Shaping a minibinder against dihydroorotate dehydrogenase

A loop tyrosine stands out at this site on dihydroorotate dehydrogenase from Pseudomonadota, with several side chains of a 68-residue helical binder gathered around it. Every structure and binding outcome here is a computer prediction, not a laboratory measurement.

Target sequence: MIYKLFKTPEWQALKADGTTLGAPIDRDDGYIHFSTADQVAETAAKHFAQAEGLWLIGVEDAAVADNLRWEESRGGAKFPHLYAPLRMDQVAWAQPLPLVDGAHDFPAGLT

Starting binder: QPPAGLSSEEAFRYYQRKYQAAFDLYKAVGDRSAELQRKYKRLLVMYRKAMAYYLQRIRAEREAALLQ

Backbone model:
């Protein structure tokens, strides 16, 4: 499972359109940035600090495998990059990601 | 460049095909040429922005039609 953090308008646009090219950074970089279970909390802390109105979007690797590349970012760790639009039918689940006591409250059991 | 007279949906699909072709080339190059990787990455960015533009137009046209 790979994870995307969307702001509420971005999530609403995906639902309304059936597809998305991602957040502004994803359009600028040429692919959609995802995180693993082990990466997503740091992504939230680093790039979405104190942000409200976030959605956590779960996507099965297999649903996007043909267009998924694992590429190094700064620090040498590999991150999943989706070289395609994300379709709504590729989303396994989505839920609000609340800010609780200054940190995002992730669900248990991310894999 | 797309042919003149395409609908927003047709233009979106045109740029999606261009994006996929650029991604296939980017994969095929791998790490053998930094210059070609940069070229294909620039194409990926350009075509993705075009797809985003036409996706927004499709939405606006749909919303305008609902007001009729």
């Amino acid at each position: 499972m790979i994870y995307k953090l969307f702001k509420t308008p971005e999530w609403q646009a995906l639902k309304a359109d059936g597809t998305t090219l991602g957040a502004p950074i994803d359009r600028d970089d040429g692919y959609i940035h995802f995180s693993t279970a082990d990466q997503v909390a740091e992504t939230a802390a680093k790039h979405f600090a104190q942000a409200e109105g976030l959605w956590l979007i779960g996507v099965e690797d297999a649903a996007v495998a043909d267009n998924l590349r694992w590429e190094e970012s700064r620090g040498g760790a590999k991150f999943p990059h989706l070289y395609a639009p994300l379709r709504m039918d590729q989303v396994a689940w989505a839920q609000p990601l609340p800010l609780v006591d200054g940190a995002h409250d992730f669900p248990a059991g991310l894999t | 460049q797309p042919p003149a007279g395409l609908s927003s949906e047709e233009a979106f699909r045109y740029y999606q095909r261009k994006y996929q072709a650029a991604f296939d080339l980017y994969k095929a190059v791998g790490d053998r040429s930094a210059e070609l990787q940069r070229k294909y990455k620039r194409l990926l960015v350009m075509y993705r922005k075009a797809m985003a533009y036409y996706l927004q137009r499709i939405r606006a046209e749909r919303e305008a039609a609902l007001l009729q």

That tyrosine is the target's Y83. The binder's first helix lies against it and the target's R69, while the second runs past the target's D28, R27, L21 and D17. Each variant is built on, and compared with, the best design so far, called the template.

The binder's L44, in the second helix, rests against the target's Y83. Is L to Y at position 44 likely to make the binder stickier? No, likely far less sticky. No reliable bound arrangement emerges, perhaps because the larger ring crowds Y83.

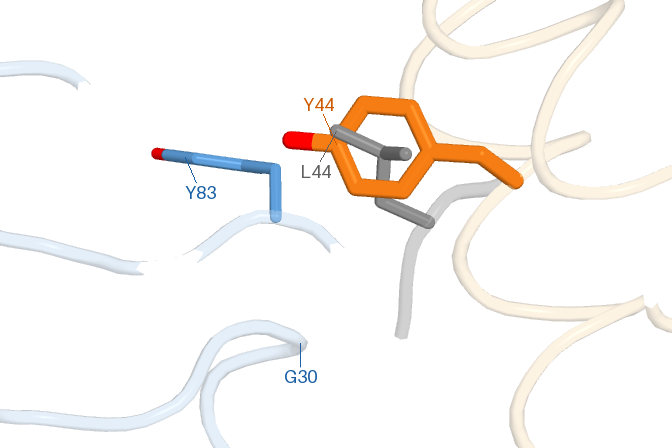
L to Y at 44 near the target's G30 and Y83, with the old side chain gray, the new one orange and target residues blue. The close-ups each come from a single predicted structure, whose polar contacts are dashed; some don't hold up in repeat predictions, and the text doesn't count them.

The next variant pairs Y to F at position 19 with A to P at position 34. Y19, in the first helix, touches the target's Y83 and hydrogen-bonds to its G30 backbone; A34, in the second, has no lasting target contact. Is predicted binding up, down or flat? Down, sharply. F19 keeps the Y83 contact but loses the hydrogen bond, and P34 stays clear of the target. Proline can disturb a helix, but the two effects cannot be separated.

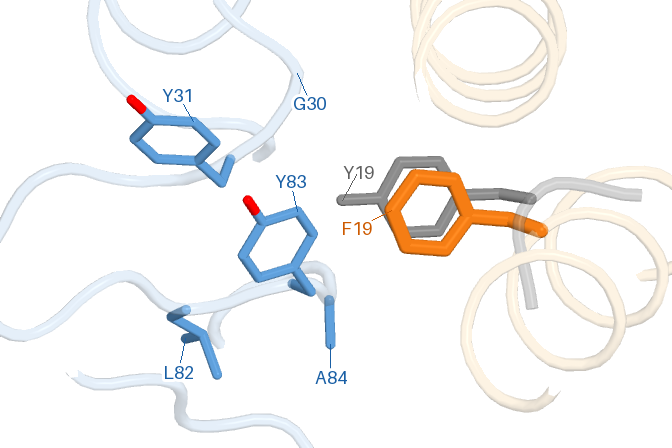
Y to F at 19, with the target's G30, Y31, Y83 and A84.

In the first helix, Q16 grazes the target's P85, while Y26 lies against its R69 and Y83 and hydrogen-bonds to its E71. With Q to H at position 16 and Y to F at position 26, would the variant bind better or worse? Much worse, by prediction, with no dependable placement. Phenylalanine lacks the hydroxyl that bonds to E71, though the histidine may also be responsible.

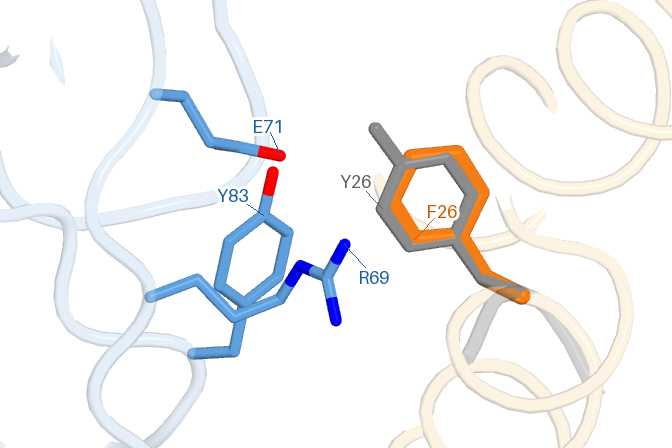
Y to F at 26, overlaid on the earlier pose, with the target's R69, E71 and Y83.

The binder's V45 sits against the target's D28 and D29. If we make V to I at position 45, do we lose affinity? No, predicted affinity is kept. I45 retains only the D29 contact, and the binder's K49 loses its salt bridge to D28. A similar branched, nonpolar side chain seems adequate, and the template stays.

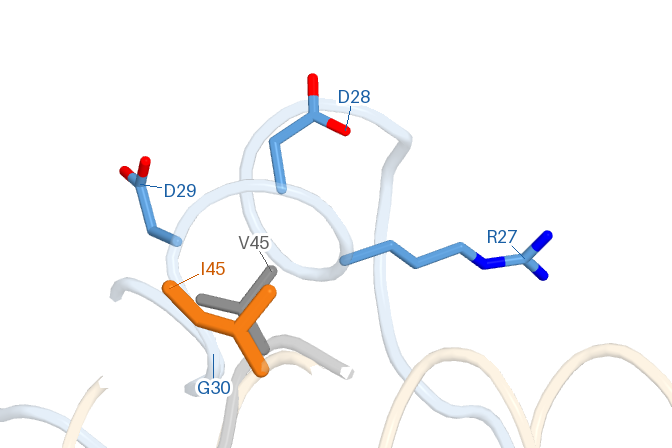
V to I at 45, with the target's D28 and D29.

Farther along the second helix, L55 covers the target's D17, T19 and L21. Suppose L to F at position 55 were introduced: what would happen to predicted binding? Probably little change. F55 meets the same residues, suggesting room for a ring but no reward for it. Leucine stays.

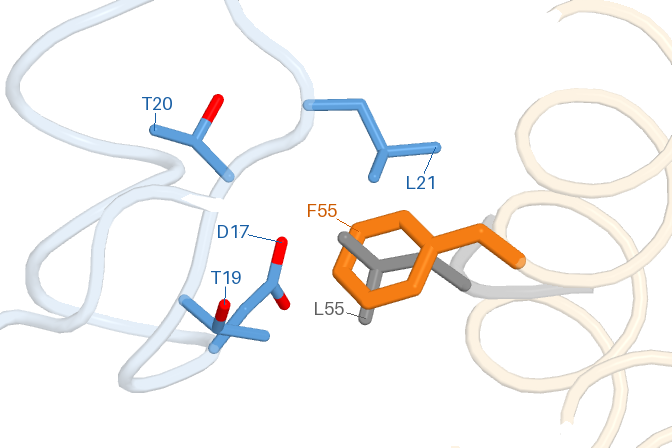
L to F at 55, with the target's D17, T19 and L21.

The binder's R48 nestles among the target's L21, R27, G30, Y31 and I32, and hydrogen-bonds to the backbone at L21 and A84. Is it true that R to K at position 48 would leave binding unaffected? No, predicted binding drops steeply, and no convincing complex forms. Lysine keeps the charge but lacks arginine's broad, flat tip, so charge alone appears insufficient.

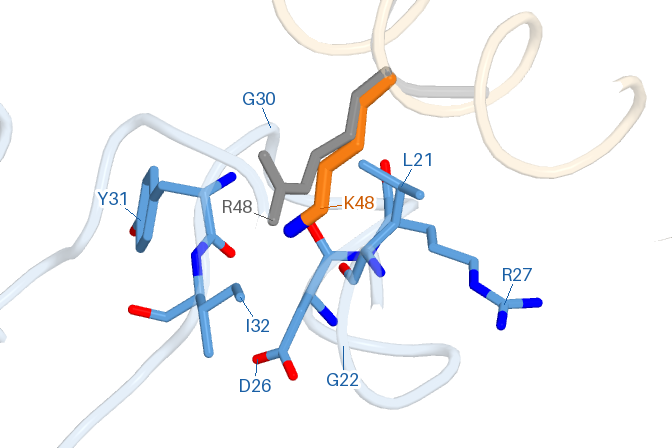
R to K at 48, overlaid on the earlier pose, with the target's L21, R27, G30 and Y31.

One turn on, M51 leans on the target's L21. Is M to D at position 51 likely to make the binder stickier? No, likely much less sticky. The binder finds no trustworthy position, plausibly because a short, charged side chain is a poor partner for leucine.

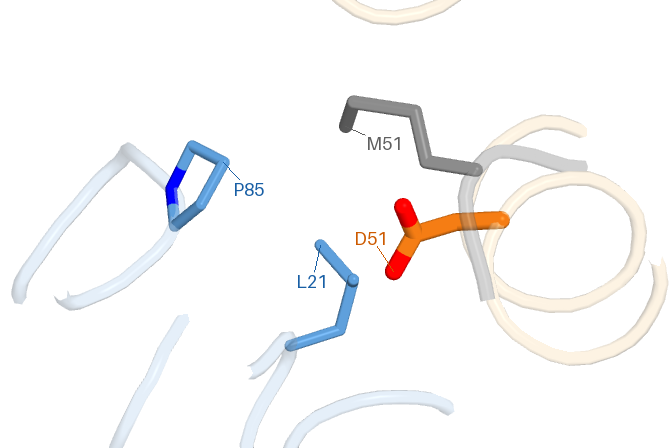
M to D at 51, overlaid on the earlier pose, with the target's L21 and P85.

The binder's K49 forms a salt bridge with the target's D28. After K to Q at position 49, is predicted binding up, down or flat? Down, a long way. Q49 makes no lasting contact, and the binder's A52 slips off the target's L21 and R27. Positive charge may help beside this acidic loop, although other variants lose the bridge harmlessly.

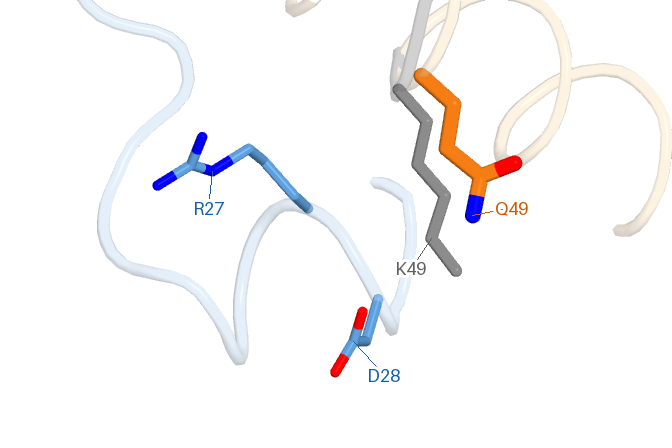
K to Q at 49, with the target's R27 and D28.

The binder's A52 touches the target's L21 and R27, and L55 its D17, T19 and L21. Would A to V at position 52 with L to V at position 55 bind better or worse? Far worse, in the prediction. V52 keeps its partners, but V55 only brushes L21. Valine's short reach at 55 and its low helix preference are both possible causes, and neither substitution is isolated.

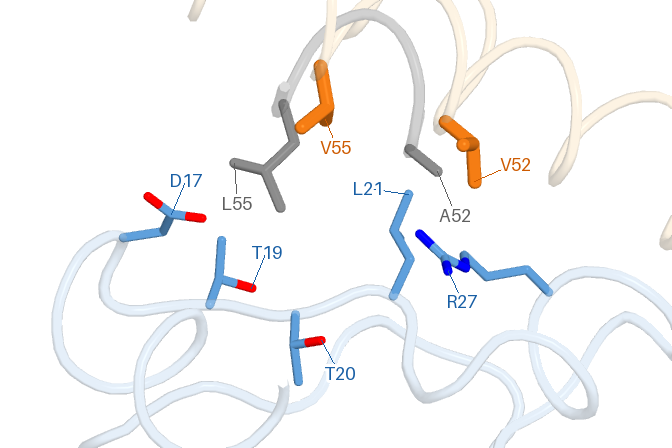
A to V at 52 and L to V at 55, with the target's D17, T19, L21 and R27.

Back at V45, against the target's D28 and D29, do we lose affinity with V to N at position 45? Yes, predicted affinity falls heavily. N45 merely skims the target's D29 and G30. Since isoleucine is tolerated, this spot probably prefers a nonpolar side chain despite its acidic neighbours.

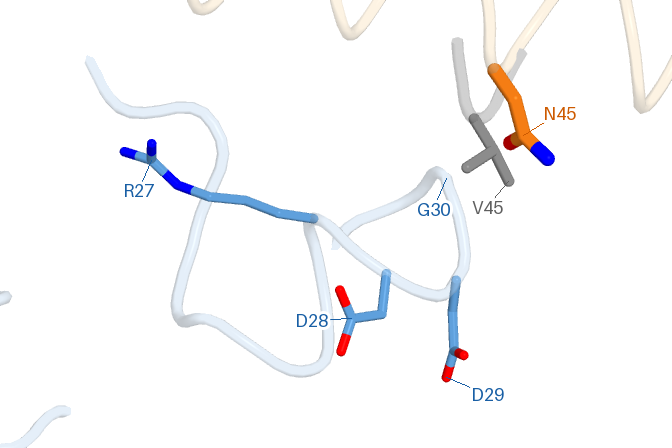
V to N at 45, with the target's D28, D29 and G30.

In the first helix, F12 makes glancing contact with the target's L21. What would F to M at position 12 do to predicted binding? It would probably weaken. M12 has no lasting target contact, and several second-helix contacts disappear. The ring may help hold that helix in place.

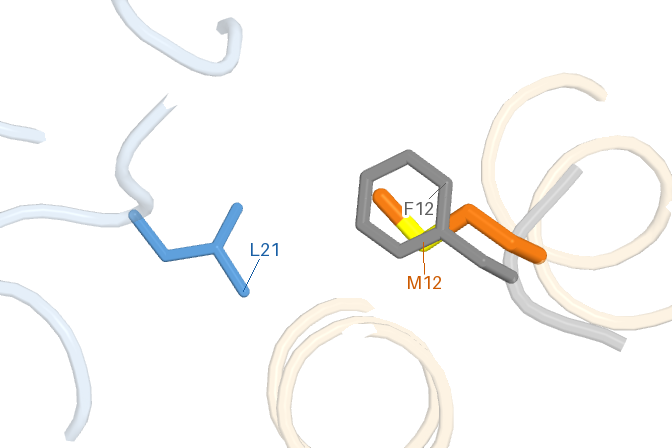
F to M at 12, with the target's L21.

Now F to M at position 12, beside the target's L21, joins Y to F at position 19, where tyrosine meets the target's G30 and Y83. Is it true that binding would be unaffected? No, predicted binding drops greatly, with no credible docked arrangement. This looks worse than M12 alone, hinting that F19 adds a cost.

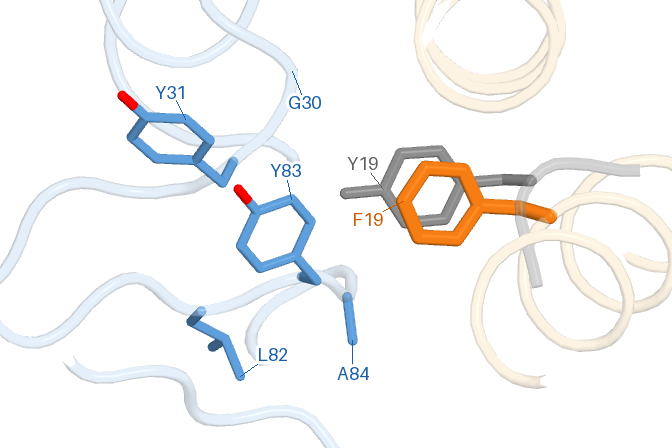
Y to F at 19, with the target's G30, Y31, Y83 and A84.

Y19 hydrogen-bonds to the target's G30 and touches its Y83. Is Y to E at position 19 likely to make the binder stickier? Yes, likely stickier, and this becomes the template. E19 only grazes the target's Y83, A84 and P85, but the binder's R48 gains a bond to the G30 backbone and F12 settles against the target's L21. The tyrosine's bond is evidently dispensable. Perhaps this spot suits a polar group, which phenylalanine lacks.

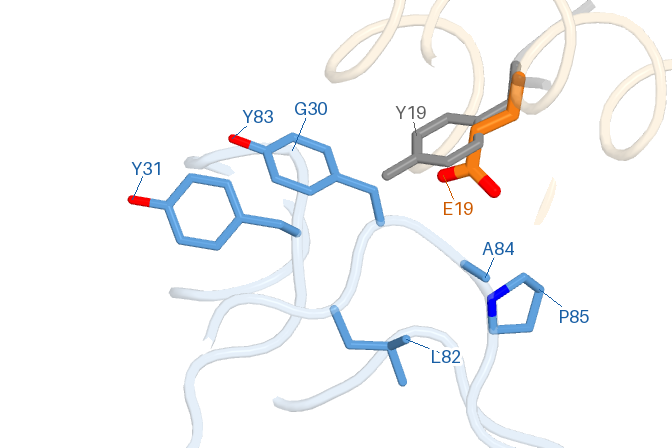
Y to E at 19, with the target's G30, Y83, A84 and P85.

In this template, the first helix's K27 lightly touches the target's D66 and R69. After K to E at position 27, is predicted binding up, down or flat? Down. E27 gains a salt bridge with R69, but the binder's Y26 loses contact with R69, F12 leaves the target's L21, and K41 loses a hydrogen bond to the target's Y83. The new bridge may cost more than it brings.

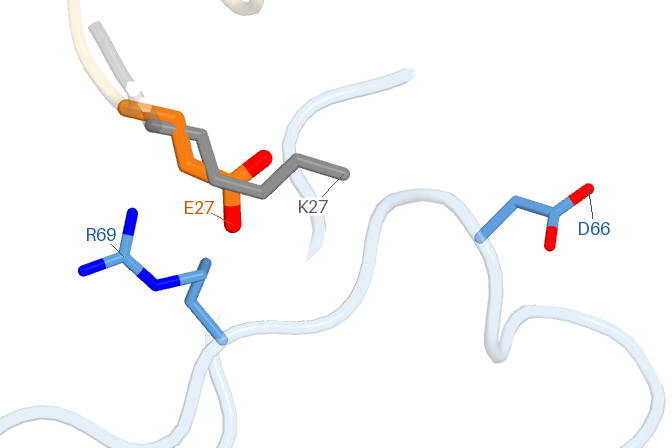
K to E at 27, with the target's D66 and R69.

K49 still pairs with the target's D28. Would K to F at position 49 bind better or worse than the template? Much worse, as modelled, with no reliable placement. Like glutamine, phenylalanine removes the positive charge, which again suggests that charge is useful here.

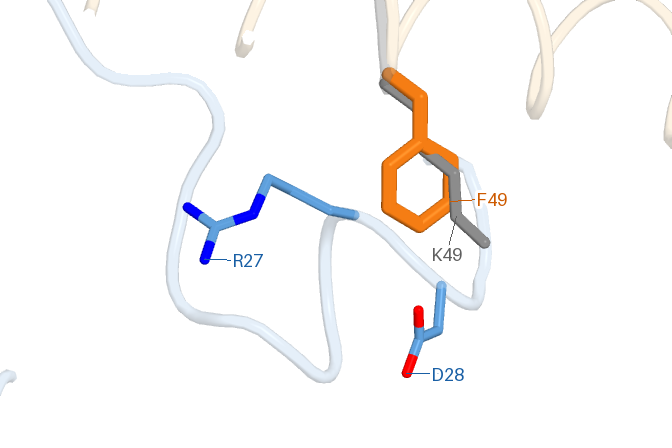
K to F at 49, overlaid on the earlier pose, with the target's R27 and D28.

The binder's small A52 faces the target's L21 and R27. If we make A to Y at position 52, do we lose affinity? No, predicted affinity holds. Y52 meets the same pair, while the binder's L55 loses contact with L21, so the ring may simply trade one contact for another. The template is unchanged.

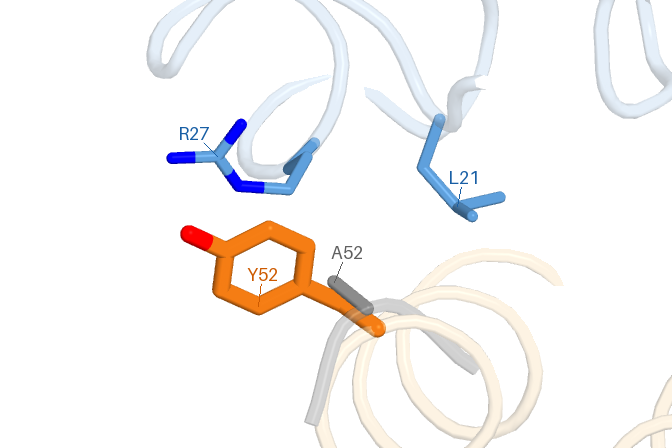
A to Y at 52, with the target's L21 and R27.

R48 now hydrogen-bonds to the target's backbone at L21, G30 and A84, and also touches its R27 and Y31. Suppose R to Y at position 48 were introduced: what would happen to predicted binding? It would likely improve, giving a new template. Y48 lies against all five residues and keeps the A84 bond, although the binder's V45 contacts and K49 salt bridge lapse. A ring may fill this pocket better than a charged chain does.

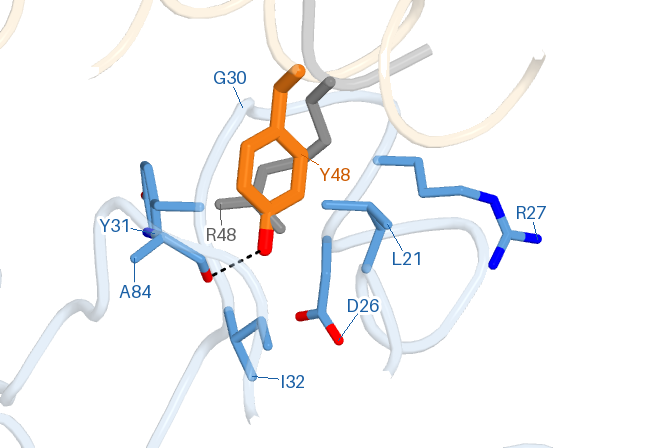
R to Y at 48, with the target's L21, R27, G30, Y31 and A84.

Y48 occupies that pocket, bonded to the target's A84, and A52 touches the target's L21 and R27. Is it true that Y to F at position 48 with A to Y at position 52 would leave binding unaffected? No, predicted binding rises, and both are carried forward. F48 loses the hydrogen bond but adds the target's I32, Y52 keeps alanine's partners, and the V45 contacts and K49 bridge return. Y52 was neutral beside R48, but neither substitution is isolated on this template, so the gain belongs to the pair.

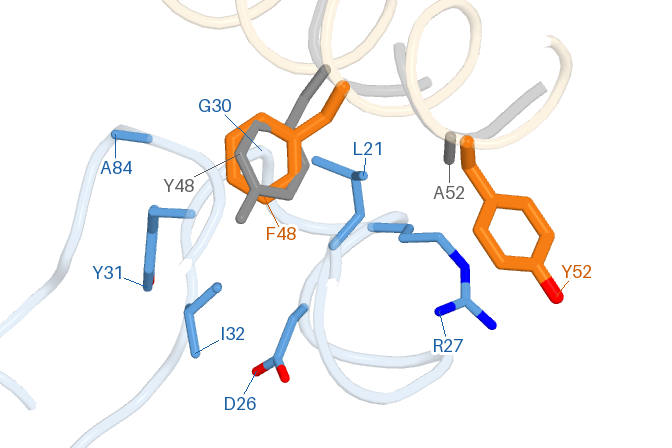
Y to F at 48 and A to Y at 52, with the target's L21, R27, Y31, I32 and A84.

F48 contacts the target's L21, R27, G30, Y31, I32 and A84. Is F to I at position 48 likely to make the binder stickier? No, likely unchanged, so phenylalanine stays. I48 reaches only L21, R27 and G30, suggesting that nonpolar bulk matters more than a ring.

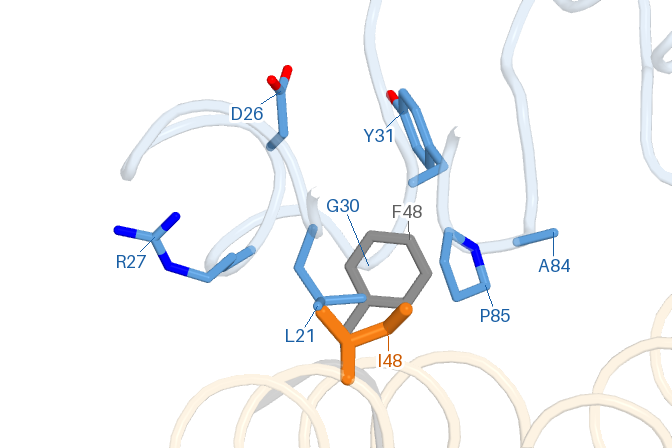
F to I at 48, with the target's L21, R27, G30 and Y31.

The best design carries E19, F48 and Y52, and is predicted to bind far better than the start, with a confidently modelled interface.

Final binder: QPPAGLSSEEAFRYYQRKEQAAFDLYKAVGDRSAELQRKYKRLLVMYFKAMYYYLQRIRAEREAALLQ

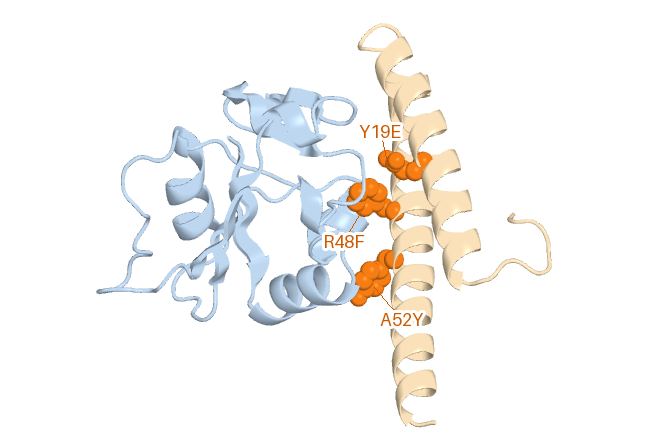
The final complex, with the target pale blue, the binder pale orange and the changed side chains as orange spheres.

For this target, the predictions favor a bulky, uncharged side chain at binder position 48, in the pocket by the target's L21, R27 and G30. Around it they favor leucine at 44 against the target's Y83, valine or isoleucine at 45, lysine at 49 facing the target's D28, methionine at 51, and leucine or phenylalanine at 55; position 52 accommodates tyrosine. In the first helix they favor phenylalanine at 12, glutamate at 19 and lysine at 27. The binder's F23 and Y26 cover the target's R69 and Y83, and its R59 pairs with the target's D17, though none of these is tested alone.

The predictions disfavor tyrosine at 44, asparagine at 45, lysine at 48, glutamine or phenylalanine at 49, aspartate at 51, methionine at 12 and glutamate at 27. Overall, they favor close nonpolar packing at the centre of the site over extra hydrogen bonds or salt bridges.